Researcher: The target is inositol-phosphate phosphatase from Rotaria sp. Silwood2, possibly just one domain, and the binder is a nanobody.

Target: MFFFVLIDLGLSQVAGEYGSNREPEVLTAKCHNLRVIIEKVHSVRAIGSAAMNLCMVAEGSCDAYFEYGIHIWDYAAGDLIAREAGAYTCDPSGGPLNLLHRCILCTATKQLAGQISPLLTHVNFPDD

Starting nanobody: EVQLVESGGGLVQAGGSLRLSCVASGIDISLYSIAWYRQPPGNERDWVATIGPHSISYADSVKGRFTVSRDNAKNTLYLQMNSLEPEDTATYYCWDMLNDIWGQGTLVTVSS

Predicted starting complex, target first:
């Protein structure tokens, strides 16, 4: 919360998570997403916790976070915390967030979501 | 500057079909995410669908009935609406997520 909103993607810190899902389609998409993000942003981190990553965006320690394959109990509270702190949350494909769809893009600004979302390959999961 | 111009709206009977267009300028729609939203009379805008370079997603209420596509040569997005219901009556808008720019909208009226 002490940081100004970053607009320049090349200066952004992004949290990306791999999770435990090793199905070939899911793994391929996750690797693709990591590669395209690494090529564009300042740094990528993997903290291992959806809630912690959302809190880091909320407090301004990280500029963005995305993950596929999480469960509603992993990120429902973090989504609220991030939005109350002024961050933007959405479906990584650019639609409104649906916690049952098991994926999230959270960014310090709406403009940053517009920069990251087009880079990602979307993976669908059964609803929670 | 980015501009989005919707067209193709009109009056159609329930069960019918309609195809909307969104012509973009100032942005290459092949590289960015553009969304369709709709605003029913007297209500807030509801998300319909989003198309990005690598994905297409739909609201549950339109899945299976609506299809988004694009023509990159014309820098134009399309929304094919089939099996229309009176509840689909709304003004339909394009939204450029990156620049937070909306089109002017095109009215679709579905009569019983």
């Amino acid at each position: 919360m002490f940081f100004f909103v970053l607009i320049d993607l090349g200066l952004s810190q992004v949290a990306g998570e791999y999770g435990s899902n090793r199905e070939p389609e899911v793994l391929t998409a996750k690797c693709h997403n990591l590669r395209v993000i690494i090529e564009k942003v300042h740094s990528v981190r993997a903290i291992g916790s959806a809630a912690m990553n959302l809190c880091m965006v909320a407090e301004g320690s990280c500029d963005a976070y995305f993950e596929y394959g999480i469960h509603i109990w992993d990120y429902a509270a973090g989504d609220l915390i991030a939005r109350e702190a002024g961050a933007y949350t959405c479906d990584p494909s650019g639609g409104p967030l649906n916690l049952l769809h098991r994926c999230i893009l959270c960014t310090a600004t709406k403009q940053l979501a517009g920069q990251i979302s087009p880079l990602l390959t979307h993976v669908n999961f059964p609803d929670d | 500057e980015v501009q989005l111009v919707e067209s193709g709206g009109g009056l159609v009977q329930a069960g019918g079909s309609l195809r909307l267009s969104c012509v973009a300028s100032g942005i290459d729609i092949s590289l960015y995410s553009i969304a369709w939203y709709r605003q029913p009379p007297g209500n807030e805008r509801d998300w319909v669908a989003t198309i990005g370079p690598h994905s297409i997603s739909y609201a549950d209420s339109v899945k299976g009935r609506f299809t988004v596509s694009r023509d990159n040569a014309k820098n134009t997005l399309y929304l094919q609406m089939n099996s229309l219901e009176p509840e689909d009556t709304a003004t339909y808008y394009c939204w450029d997520m990156l620049n937070d720019i909306w089109g002017q909208g095109t009215l679709v009226t579905v009569s019983s």

Where is the site?

Modeller: It spans target helix residues between K110 and P118, strand residues near Y88, and loop residues including S93 to P96 and H122. Numbering is sequential along each chain, not an antibody scheme. All structures and outcomes here are model predictions, untested by experiment.

Researcher: The first step changes binder residues I29V and Y32N, in CDR1. Tell me whether predicted affinity rises or falls.

Modeller: It rises, making this the baseline. The starting design has no reliable pose, whereas this one docks. N32 only grazes target P118 and V29 makes no lasting contact, so direct contacts don't explain the gain.

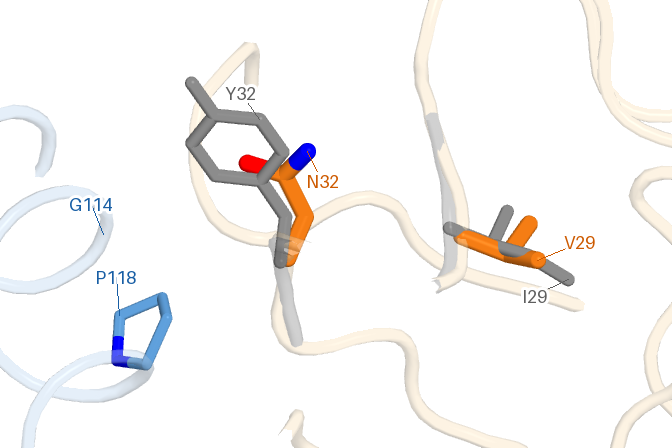
Y32N and I29V near target G114 and P118, with old side chains gray, new ones orange and target residues blue. Each close-up shows one of several predicted models, with close polar atoms joined by dashes; the text goes by what most predictions agree on, which may be fewer bonds.

Researcher: Is a variant with S33T in CDR1, plus S55L and S57G in CDR2, predicted to bind more tightly?

Modeller: No, far more weakly, with no dependable pose. In the baseline, S33 brushes target S93, S117 and P118, S55 rests against H122, and S57 hydrogen-bonds to S93. Glycine cannot supply that hydroxyl, which may contribute.

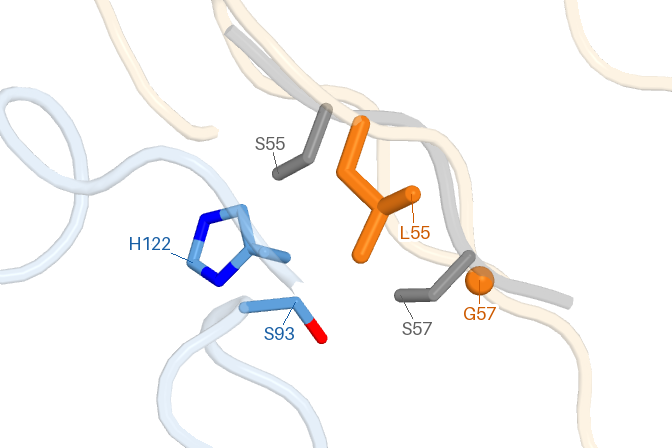
S55L and S57G with target S93 and H122.

Researcher: True or false: L98A, in CDR3, strengthens predicted binding.

Modeller: True, by a large margin, and it carries forward. Leucine lies against target G114 and Q115, alanine against G114 alone. Binder H54 gains a hydrogen bond to the P118 backbone, D100 trades its K110 salt bridge for contact with Q111, and M97 leaves S117. A methyl group probably lets the loop seat better against the helix, where glycine leaves the backbone exposed.

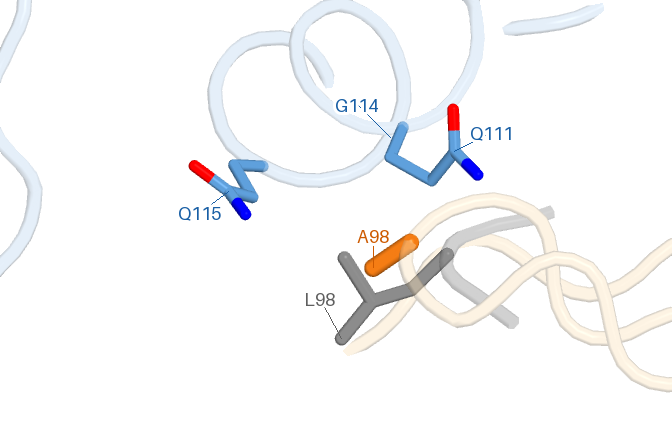
L98A with target Q111, G114 and Q115.

Researcher: Do N32Y, M97F and A98P together impair predicted binding?

Modeller: Yes, severely, and the pose becomes uncertain. Baseline M97 nestles among target Y88, G94, A113 and G114. Phenylalanine is more rigid, proline restricts the backbone beside G114, and tyrosine restores bulk near P118. Any could be responsible.

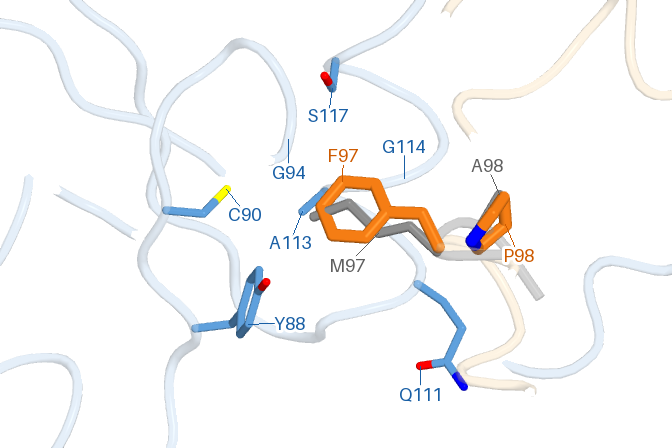
M97F and A98P with target Y88, G94, A113 and G114.

Researcher: Is predicted binding better after L31W in CDR1 and A98E, or not?

Modeller: Not. It's far worse, without a credible pose. Tryptophan adds a large ring where leucine just skims target P118. Glutamate brings length and charge to alanine's spot against G114, plausibly a poor fit.

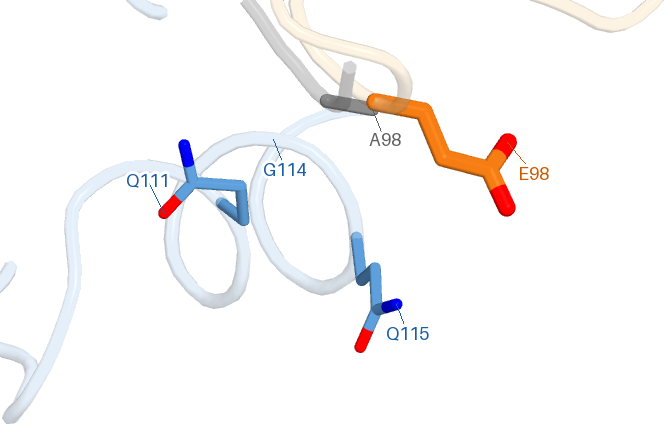
A98E with target Q111, G114 and Q115.

Researcher: Tell me whether L31M with D100F gains or loses predicted affinity.

Modeller: It loses a great deal and no longer docks convincingly. Binder D100 lies against target Q111, near K110, a polar patch that may suit phenylalanine poorly. The change at 31, beside P118, could also matter.

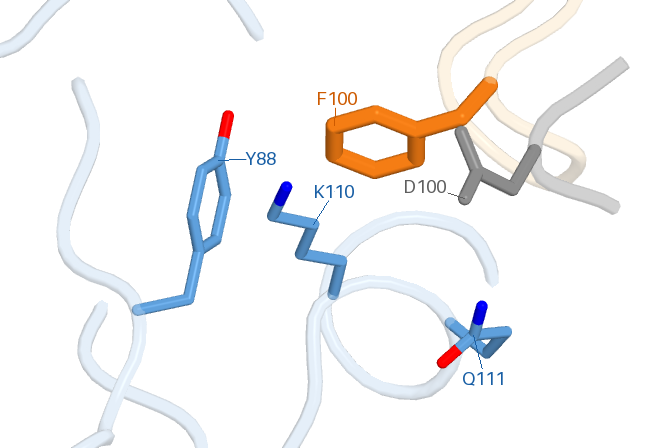
D100F with target Y88, K110 and Q111.

Researcher: Does combining S33T with T50V and S55N in CDR2 give tighter predicted binding than the baseline?

Modeller: Yes, and all three carry forward. T33 hydrogen-bonds to target S117, where serine made only glancing contact. V50 keeps the contact with G94, now without a hydroxyl, and N55 stays against H122. Binder H54 loses its bond to P118, and W95 its contact with K110. The new bond may help, though no change is isolated. S33T evidently can be accommodated, despite its part in the second step.

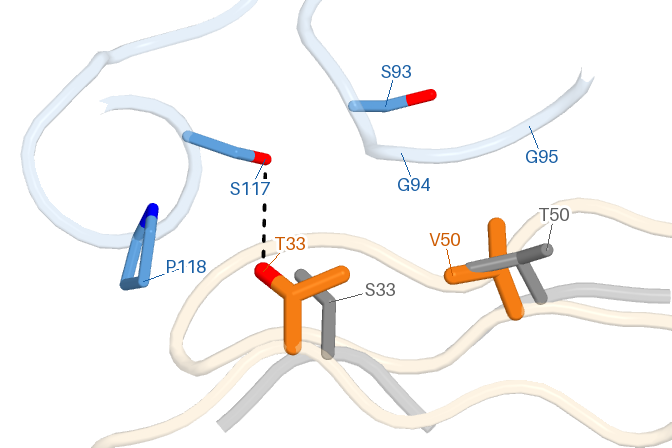
S33T and T50V with target G94, S117 and P118.

Researcher: True or false: N32Q, M97L and D100H improve predicted binding.

Modeller: False; it gets much weaker, and the placement is unreliable. Branched leucine may not follow methionine's path between target Y88 and G114. Histidine also removes the negative charge beside Q111, and glutamine lengthens the side chain near P118.

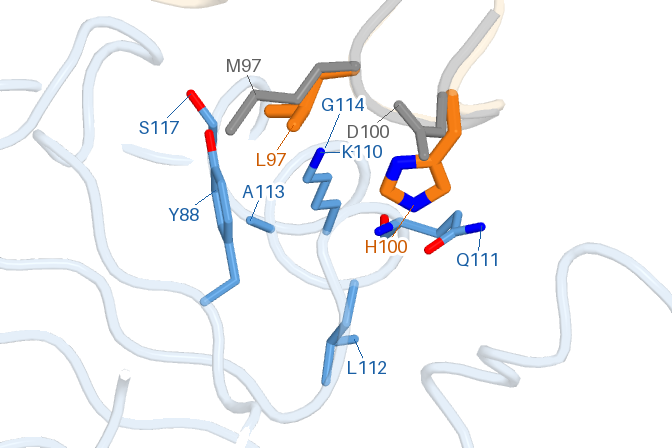
M97L and D100H, laid onto the earlier design's pose, with target Y88, K110, Q111 and G114.

Researcher: Do M97R and N99L, both in CDR3, harm predicted binding?

Modeller: Yes, greatly, leaving no trustworthy pose. N99 only grazes target Q111, so I suspect the arginine more: it brings charge to methionine's largely nonpolar niche beside Y88 and A113.

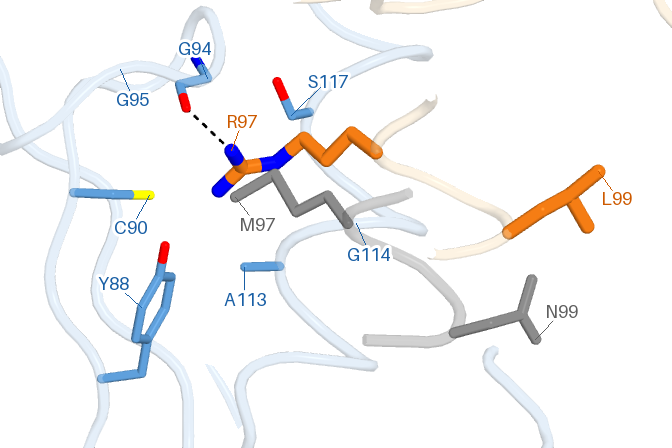
M97R and N99L with target Y88, G94, A113 and G114.

Researcher: After L31T and V50I, is binding expected to be better?

Modeller: No, far worse. Position 31 still brushes target P118, and isoleucine reaches G95 as well as G94. H54 regains its backbone bond to P118, but T33 loses its bond to S117. The extra carbon may shift the binder against this glycine loop.

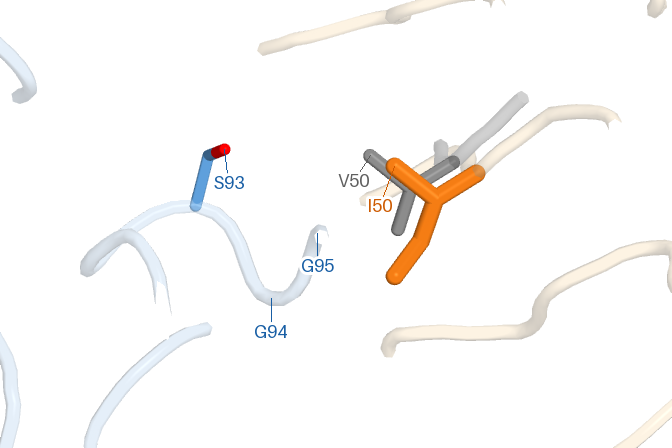
V50I with target S93, G94 and G95.

Researcher: Tell me which way predicted affinity moves with L31I and A98I.

Modeller: Sharply down. I31 skims target P118 as leucine does. I98 touches Q115 as well as G114, M97 shifts from Y88 to S117, and D100 swaps Q111 for the K110 salt bridge. This resembles the earlier L98 arrangement, suggesting that bulk at 98 displaces CDR3.

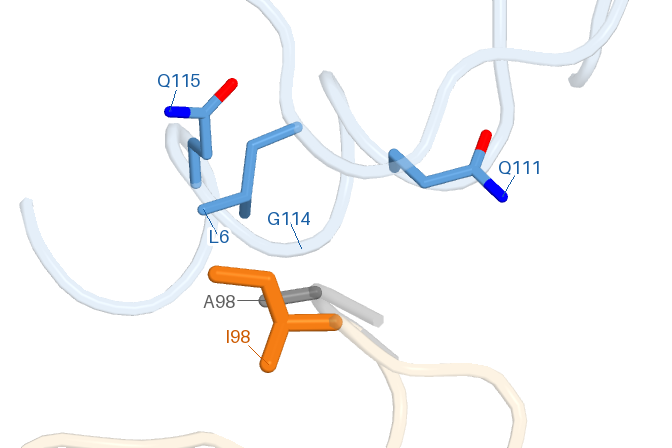
A98I with target Q111, G114 and Q115.

Researcher: Is the variant with V50T and M97F predicted to bind more tightly?

Modeller: No, binding is weaker. T50 still meets target G94. F97 keeps methionine's partners and adds C90, K110 and S117, while D100 leaves Q111 to pair with K110. The ring can fit, but its wider contacts bring no net gain when 50 also reverts to threonine.

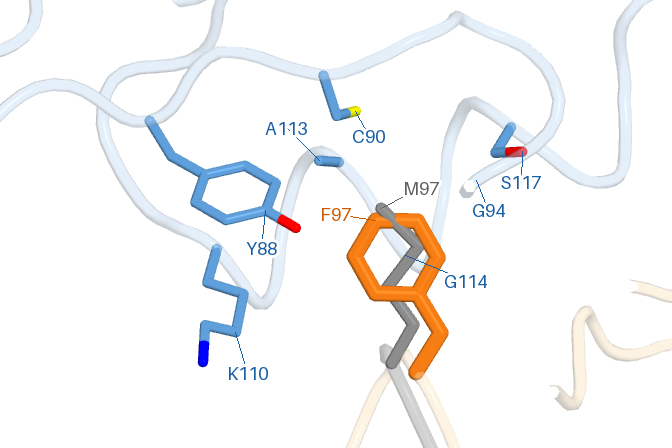
M97F with target Y88, C90, K110, G114 and S117.

Researcher: True or false: L31V with D100H strengthens predicted binding.

Modeller: False; it weakens greatly, and no pose is convincing. Valine shortens a side chain at the fringe of target P118, while histidine replaces aspartate against Q111. Both variants carrying D100H lose their pose, which casts suspicion on that change.

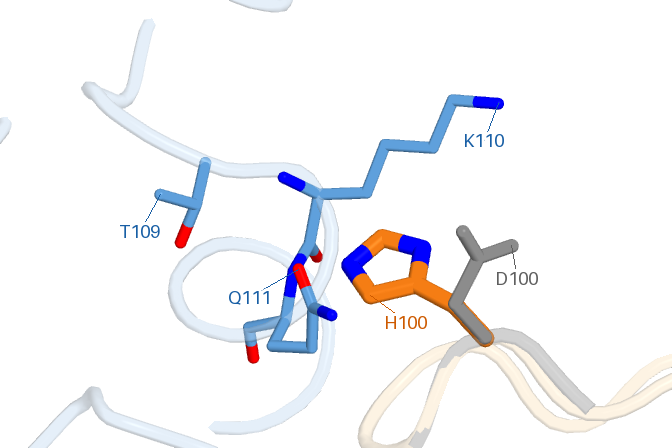
D100H, laid onto the earlier design's pose, with target T109, K110 and Q111.

Researcher: Do S57G and D100N impair predicted binding?

Modeller: Yes, heavily. Position 57 loses what is by now a faint touch on target S93, and N100 keeps the Q111 contact. Such small differences don't explain the drop. Lost charge near K110 or a more flexible CDR2 might.

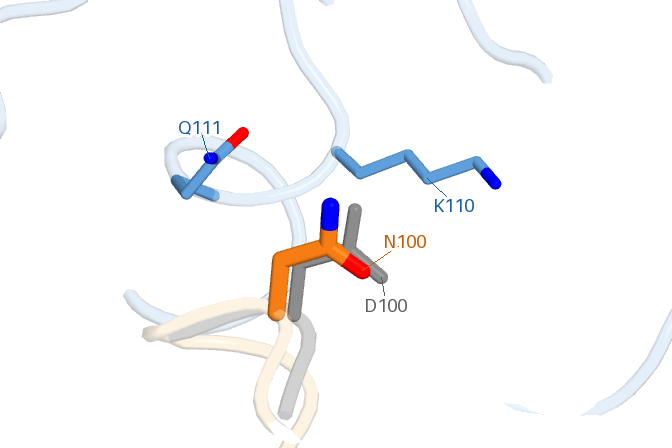
D100N with target K110 and Q111.

Researcher: Is predicted binding better with V50L, M97Q and A98H, or not?

Modeller: Not. It's much worse. Q97 keeps target G114 and hydrogen-bonds to S117, but gives up Y88, G94 and A113. H98 extends to Q115, and L50 stays against G94. T33 loses S117, framework W47 loses G95, and D100 moves from Q111 to K110. The new polar contacts, including H54's restored bond to P118, apparently cannot offset the poorer packing.

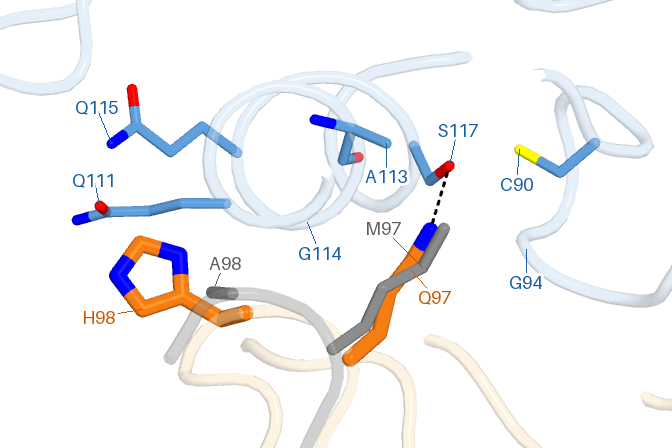
M97Q and A98H with target G94, A113, G114, Q115 and S117.

Researcher: Tell me whether P53L in CDR2, with A98P, gains or loses predicted affinity.

Modeller: It loses heavily, and the docking is uncertain. Binder P53 sits against target P118, and A98 against G114. Removing one proline and introducing another could reshape both loops.

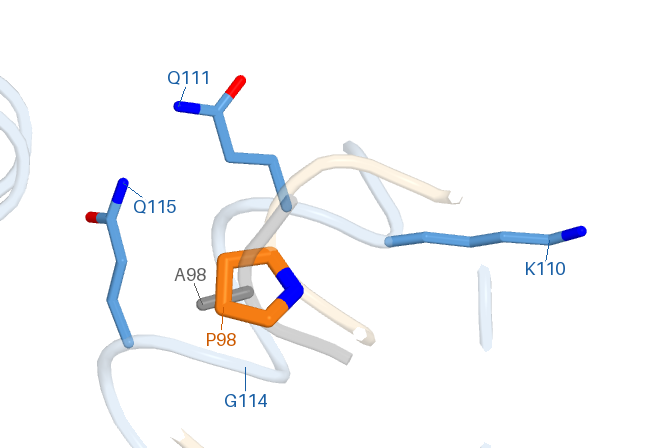
A98P with target K110, Q111, G114 and Q115.

Researcher: Do L31D and V50I give tighter predicted binding than the baseline?

Modeller: No, far weaker. D31 still grazes target P118, I50 spreads from G94 onto G95, and binder W95 regains contact with K110. T33 again loses S117, as in every variant with a residue larger than valine at 50. That suggests crowding, though losing L31 may matter too.

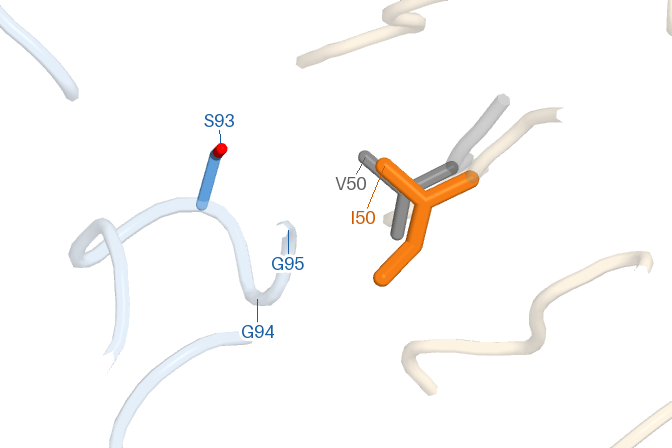
V50I with target S93, G94 and G95.

Researcher: Which design is best overall?

Modeller: The one from the seventh step, carrying I29V, Y32N, S33T, T50V, S55N and L98A. It is predicted to bind far better than the start, with moderate confidence in its interface.

Final nanobody: EVQLVESGGGLVQAGGSLRLSCVASGIDVSLNTIAWYRQPPGNERDWVAVIGPHNISYADSVKGRFTVSRDNAKNTLYLQMNSLEPEDTATYYCWDMANDIWGQGTLVTVSS

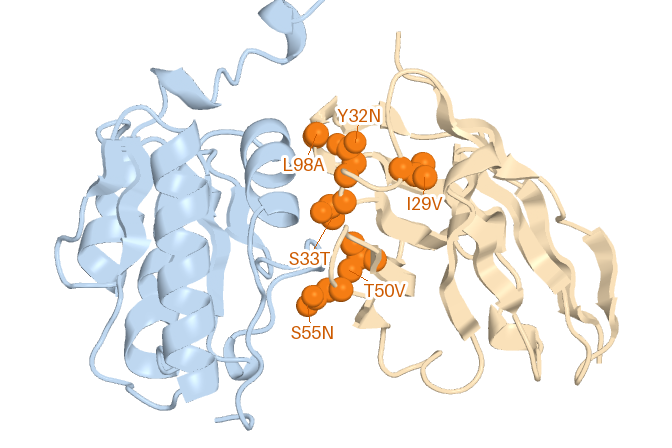
The final complex, with the target pale blue, the binder pale orange and side chains that differ from the start as orange spheres.

Researcher: What does this target want from a binder?

Modeller: The predictions favor compact side chains against its glycines: alanine at binder position 98 against G114, the only change assessed alone, and valine at 50 against G94. They favor flexible, nonpolar methionine at 97 among Y88, G94, A113 and G114, threonine at 33 hydrogen-bonding to S117, and aspartate at 100 beside Q111. Binder W47 against G95 and P96, P53 against P118 and N55 against H122 complete the interface.

They disfavor bulk or proline at 98, larger residues at 50, polar residues at 97, and replacing L31, S57 or D100, though those warnings all come from combined changes. Extra contacts, even a salt bridge to K110, are no guarantee of better predicted binding.